The starting design was a 65-residue minibinder, modelled against a MarR family transcriptional regulator.

Target sequence: MTITIKRIYSEALDSDGKRILVDRLWPRGIKKEVAKIDLWAKEITPSNELRKWYHEDMPARWEEFQVRYQAELAEHHDQLQQLKALAKQEHITLLTAAKNEHQNHATVLKSILES

Starting binder: QSALEIFENYIYAYFESDPYDYYKAVIRGEEPIDFENPDSDEDNRLFLAARAELLASGVDLEKYL

Co-folded model of the target and the binder:
């Protein structure tokens, strides 16, 4: 199982395998015709309520954000199982517009898919 | 869907991302000049309309910075 995370603004490479966008809205400045997105997994992104709460104090709330996002993901068991099965068969790359490469929702999702 | 719900959907969907920097600039009145991406133009239109309605209602948008 190989799962990587890249910024959607990074160059798309064949080595990315299946390219899966894990942001709720389409990234600004990226045309769909050239994005090479194989799947847009909108429904497994953090809720607006969770994002609003986290925004209020991100450094203090990162650990709790992970717990709450994992709880939201439990509501999407079938889609997570489909992504886990895909990751067992081929390389997948999770794509996000998030600037912080270490503390973002895609890192939480990667951990869940690898569990 | 209220103007507040629409506005917050854009603000929180791109939290700490390049699109979020754009929305923060718009809140500050630093209007971006890049309306040439048709896949983003509808989002720009919806966000700006929601922002305008909230400002007309006296809502303080600086709490989102």

The binder's first helix supplied much of the interface. Its E8, N9, Y12 and F15 lay along the target helix bearing N48, R51, K52 and H55, while its Y10, A13 and Y14 gathered around target L25. In the following loop, binder S17 rested against target A97, and binder D18 formed salt bridges with target R7 and K99. Farther along, binder Y22 and N44 met target R28.

All structures and binding outcomes here were computed, not measured. Each mutant was built on, and compared with, the best design so far, called the working design.

The first mutant changed the binder's S to V at position 17, D to V at 18, S to T at 40 and N to W at 44, and was predicted to reduce affinity. It could not be placed reliably on the target. Valine cannot form the salt bridges that D18 had made, a plausible cost, though any of the mutations could have contributed.

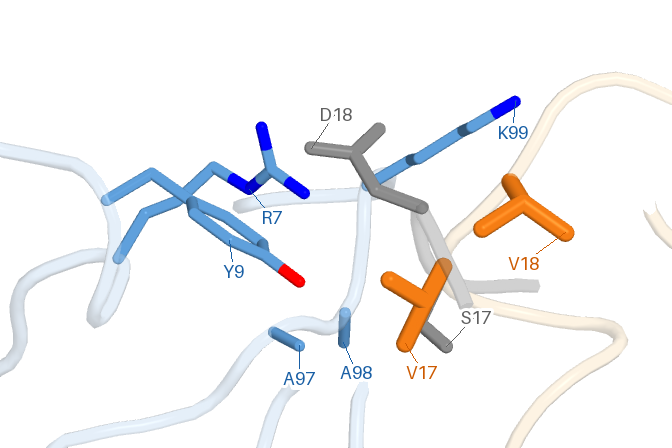
Binder D to V at 18 and S to V at 17, with old side chains in gray, new ones in orange, and target R7, Y9, A97 and K99 in blue. These views use one predicted model apiece and draw its polar contacts as dashes; the description keeps to bonds found in a majority of the models.

With F to K at position 15 and P to N at 19, predicted affinity fell below that of the working design. Binder F15 had nestled against target Y54, H55 and M58, and binder P19 against target Y9. No convincing bound structure emerged, so the responsible mutation remained unclear.

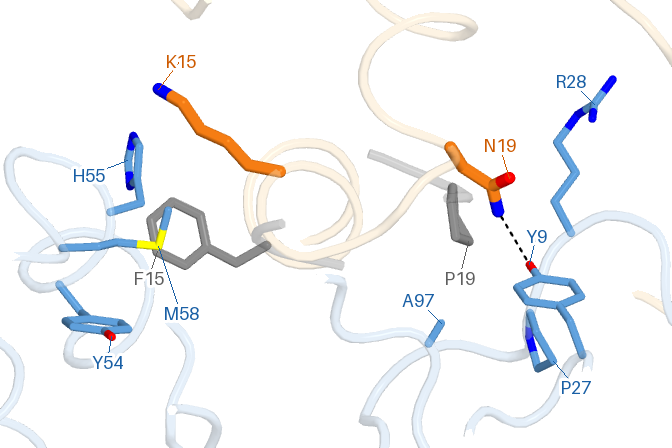
Binder F to K at 15 and P to N at 19, with target Y9, Y54, H55 and M58.

Changing Y to I at position 12, P to I at 19, Y to H at 20 and D to N at 43 had an unfavorable computed effect on binding. Both binder tyrosines had touched target H55, and Y12 also lay against target R51 and K52. Smaller side chains may have covered that helix less well, but the mutant's placement was too uncertain to tell.

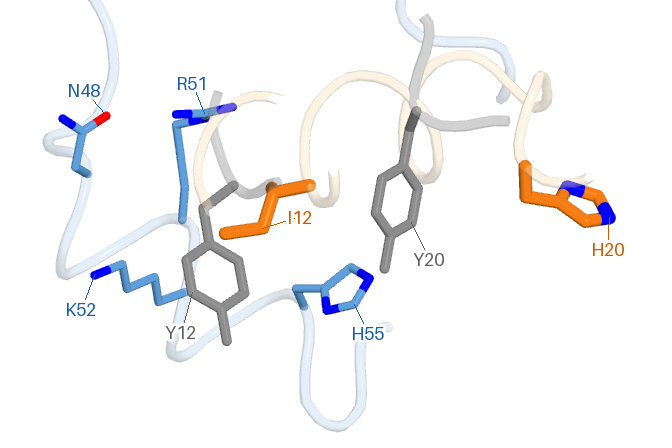
Binder Y to I at 12 and Y to H at 20, with target N48, R51, K52 and H55.

With D to K at position 18 and D to N at 43, the modelled complex seemed more loosely bound and had no dependable arrangement. Lysine would bring a positive charge to where aspartate had paired with target R7 and K99, making repulsion a reasonable suspect.

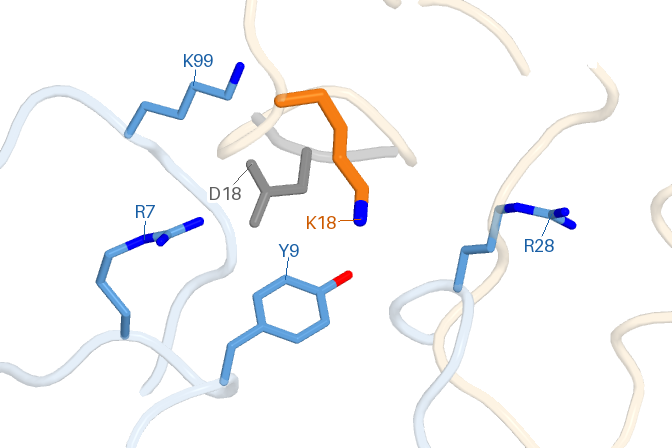
Binder D to K at 18, overlaid on the working design's pose beside target R7, Y9, R28 and K99.

With E to V at position 16 and D to L at 18 in place, the target was predicted to be engaged less well. Binder E16 had touched target M58 and shared a backbone hydrogen bond with target K99. No trustworthy structure resulted, but trading acids for hydrophobic side chains probably suited this basic patch poorly. The starting sequence remained the working design.

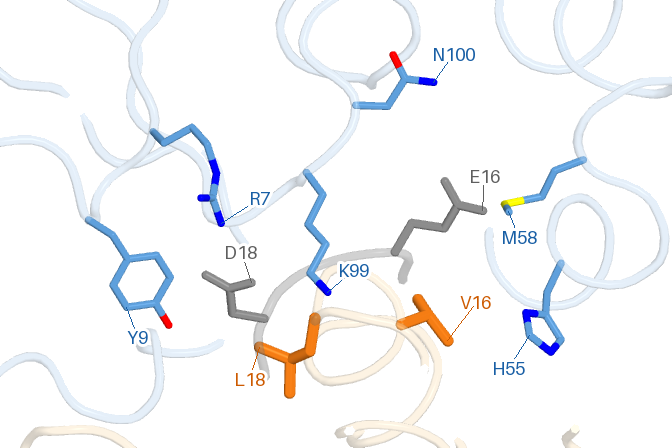
Binder E to V at 16 and D to L at 18, overlaid on the working design's pose near target R7, M58 and K99.

As for Y to I at position 10, Y to A at 14, F to K at 15 and N to D at 37, the binder ended up with better predicted binding. Binder I10 kept the contact with target L25, while A14 gave up the tyrosine's hydrogen bond to that residue's backbone. Binder K15 retained only target H55, and binder D37 merely grazed target K31.

The binder also shifted. Its A13 reached target R24, its D18 made a backbone hydrogen bond with target A97, and its D41 paired with target R28, while hydrogen bonds to target R51 and K32 were lost. Removing bulky rings may have allowed this reseating. All four mutations were carried forward, including the lysine at 15 that had earlier been part of a losing pair.

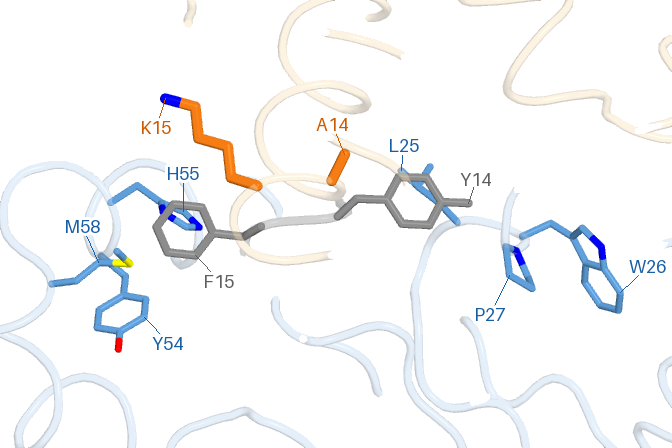
Binder F to K at 15 and Y to A at 14, with target L25, Y54, H55 and M58.

The next mutant combined Y to F at position 12, A to S at 13, S to D at 17 and D to N at 18, and was predicted to reduce affinity sharply. Binder A13 had been tucked against target R24 and L25, and binder D18 still paired with target R7. A more polar residue at 13 or a disturbed loop might have been costly, but there was no reliable complex to inspect.

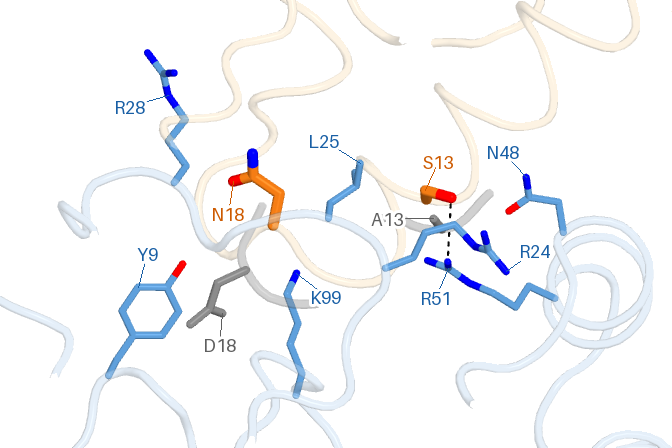
Binder A to S at 13 and D to N at 18, with target Y9, R24, L25 and K99.

For P to D at position 19 alone, predicted affinity rose above that of the working design. Proline had simply leaned on target R28. Aspartate kept that contact, touched target P27, and hydrogen-bonded to target Y9 and the backbone of R28. Binder Y23 also settled against target L25 and R28, although binder D21 lost its salt bridge to target K99. The carboxylate probably helped by accepting hydrogen bonds that proline's ring could not, and it was kept.

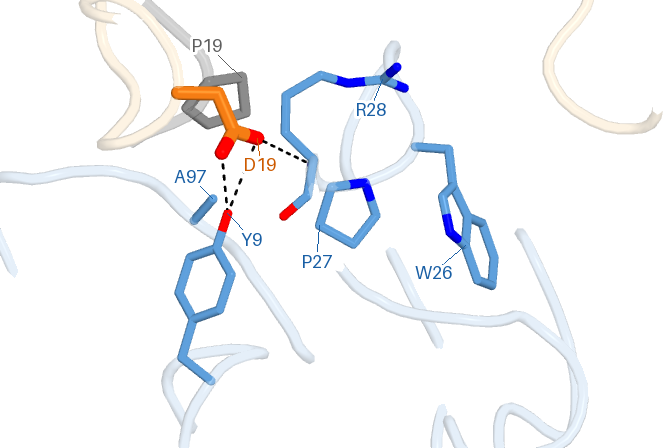
Binder P to D at 19, with target Y9, P27 and R28.

Changing Y to Q at position 22 and D to Q at 41 was computed to be unfavorable for binding. Binder Q22 still touched target R28, but Q41 lost the salt bridge to it, and a new hydrogen bond from binder N44 apparently did not compensate. An aromatic ring offers arginine a broad, flat surface, so losing the ring, the charge or both could have mattered.

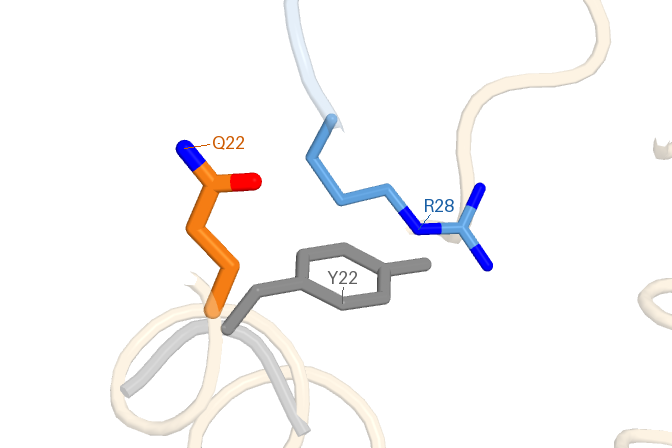
Binder Y to Q at 22, with target R28.

With D to I at position 39, the modelled complex seemed less tightly bound. The aspartate had no steady partner at this stage, whereas isoleucine lay against target I30 and K31, and binder D37 gained a salt bridge to K31. Elsewhere, however, binder D18 lost its backbone bond to target A97, binder Y23 left target L25, and binder D41 lost its pairing with target R28. The local gain seemed to cost more across the rest of the interface.

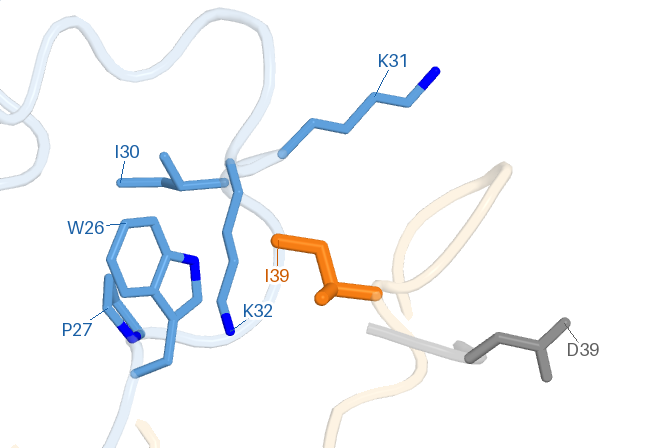
Binder D to I at 39 near target I30, K31 and K32, with the earlier binder overlaid on the mutant's pose.

With S to N at position 17, D to P at 19, S to L at 40 and D to E at 43, predicted engagement of the target was far worse, and no clear binding mode emerged. Restoring proline removed D19's hydrogen-bonding group, which probably explained some of the drop. The mutations also altered binder S40, which had touched target K32, and binder D43, which had paired with target R24 and K42.

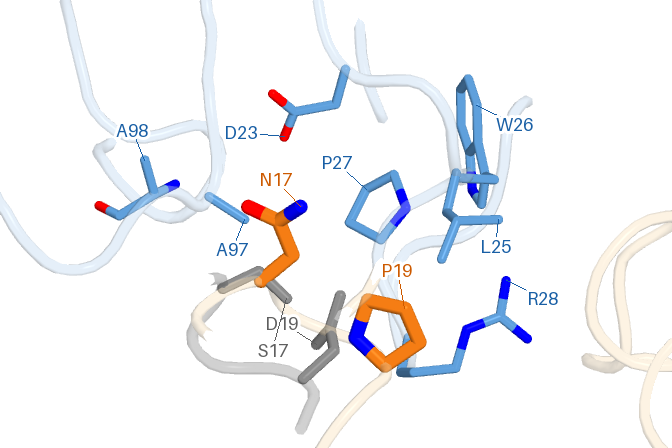
Binder D to P at 19 and S to N at 17, overlaid on the working design's pose near target P27, R28 and A97.

As for S to E at position 17 and D to W at 18, the binder was predicted to bind far more weakly. Both original residues had sat against target A97, with D18 also reaching target R7. The larger replacements may have crowded this close approach, though the mutant could not be positioned with any certainty.

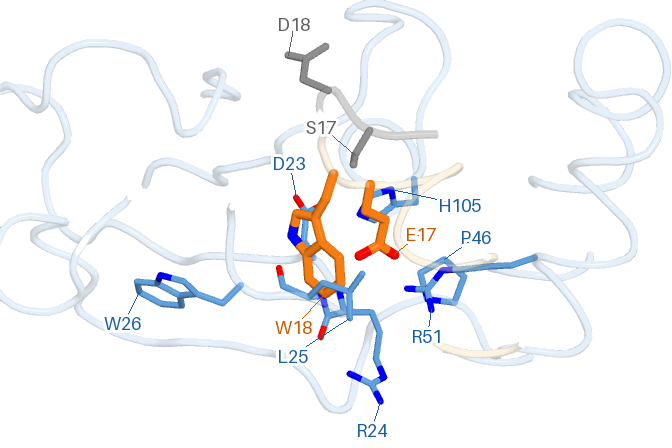
Binder D to W at 18 and S to E at 17, overlaid on the working design's pose with target R24, L25, R51 and H105.

The pairing of D to Q at position 18 with Y to F at 22 was predicted to enhance affinity. Binder Q18 replaced the salt bridge to target R7 with a hydrogen bond, touched target Y9, and preserved the backbone bond to target A97. Binder F22 stayed against target R28, suggesting that the tyrosine hydroxyl was dispensable, as was the charge at 18. Binder S17 eased away from target A97, and binder D41 lost its bridge to target R28. Both mutations joined the working design, their separate contributions unknown.

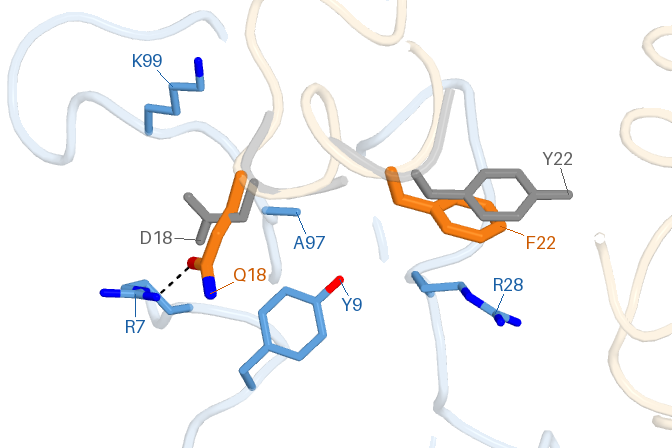
Binder D to Q at 18 and Y to F at 22, with target R7, Y9, R28 and A97.

With S to G at position 17 and D to K at 19, computed affinity dropped far below that of the working design, leaving no credible bound structure. Binder S17 had only brushed the target, but D19 had hydrogen-bonded to target Y9 and the R28 backbone. Lysine's side chain cannot accept such bonds and might repel the arginine, while glycine may have loosened the loop.

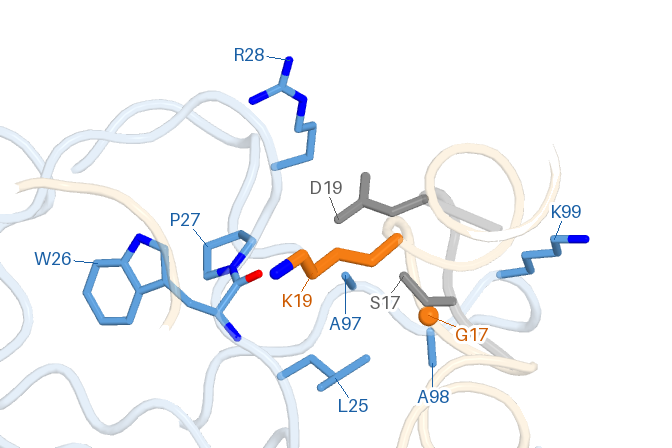
Binder D to K at 19 and S to G at 17, overlaid on the working design's pose near target P27, R28, A97 and K99.

Changing N to D at both positions 9 and 44 had a favorable predicted effect on binding. Binder residue 9 exchanged its hydrogen bond with target N48 for a salt bridge with target R24. Binder residue 44, previously without a stable partner, paired with target R28, which also gained a hydrogen bond from binder Y23. Aspartate is nearly the same shape as asparagine, so the benefit probably came from matching the arginines' charge without adding bulk. Both mutations were kept.

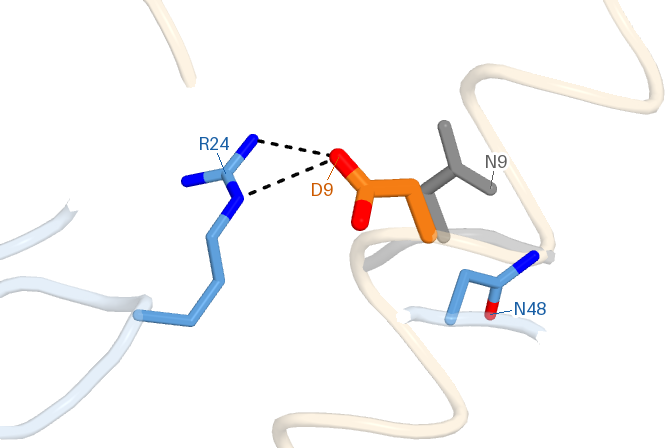
Binder N to D at 9, with target R24 and N48.

With E to N at position 8 and P to T at 38, the complex seemed more loosely bound in the prediction. Binder E8 had formed a salt bridge with target K52, whereas the shorter, neutral asparagine only skimmed target N48. Binder residue 38 left target K31 for R28 and the backbone of G29, and binder E16 lost its bonds to target R51 and H55. The losses along the target helix probably outweighed the new loop contacts.

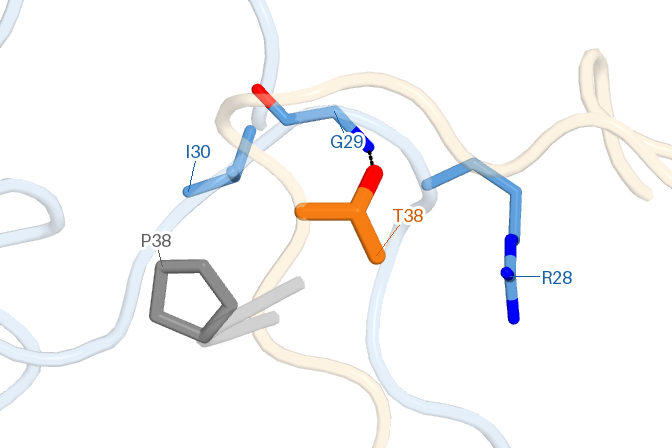
Binder P to T at 38 near target R28, G29 and I30, with the earlier binder overlaid on the mutant's pose.

With D to H at position 9 and D to Q at 41 in place, the target was expected to be held less well than by the working design. Binder H9 touched target R24 and N48, but offered R24 a hydrogen bond in place of a salt bridge. Binder D41 had by then paired with target K32, and glutamine found no lasting contact. Either lost charge could have accounted for the decline.

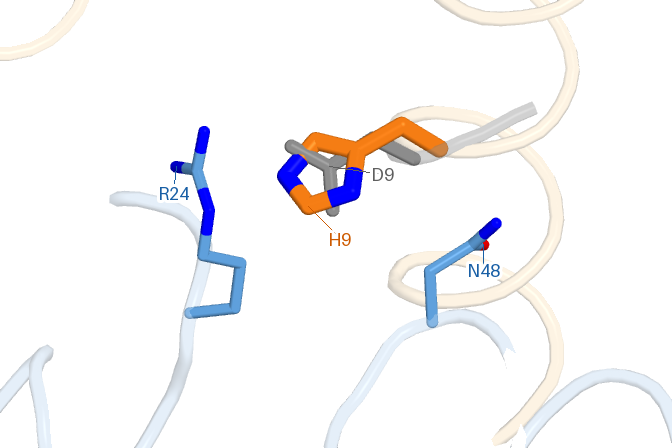
Binder D to H at 9, with target R24 and N48.

The best design overall was therefore the one that gained aspartates at 9 and 44, on top of I10, A14, K15, Q18, D19, F22 and D37. It was predicted to bind far better than the starting design, with a confidently modelled interface.

Final binder: QSALEIFEDIIYAAKESQDYDFYKAVIRGEEPIDFEDPDSDEDDRLFLAARAELLASGVDLEKYL

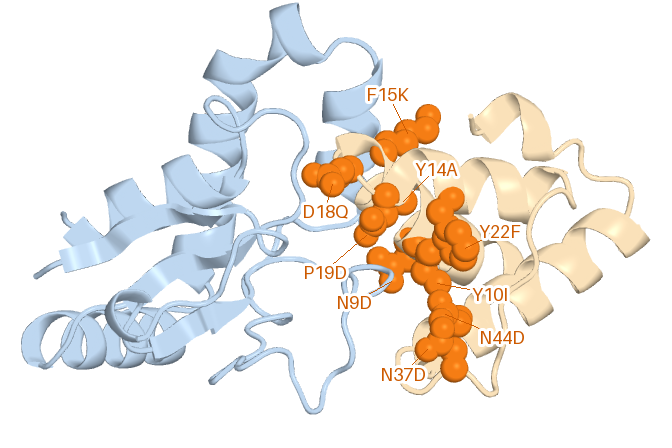
The whole final complex, with the target in pale blue, the binder in pale orange, and side chains that differ from the start as orange spheres.

For this target, the predictions favored a binder that met a basic surface with well-placed acids. Binder E8 and E16 paired with target K52 and R51, binder D9 and D43 with target R24, binder D41 with target K32, and binder D44 with target R28. The clearest single gain was aspartate at binder position 19, hydrogen-bonding to target Y9 and the R28 backbone. Beside it, the favored design had glutamine at 18, reaching target R7 while its backbone held target A97. It also set compact nonpolar residues at 10, 13 and 14 near target L25, and kept aromatic rings at 12, against the target helix, and at 22 and 23, against target R28.

The predictions went against mutants with lysine at 18 or 19, hydrophobic residues at 18, or neutral replacements for the acids at 8, 9, 16, 41 and 43. Every mutant that replaced binder S17 also lost ground. Those mutations came in groups, so they counted as cautions more than rules. Isoleucine at 39, tested alone, showed one more thing to avoid: a new hydrophobic contact that came at the expense of interactions already in place.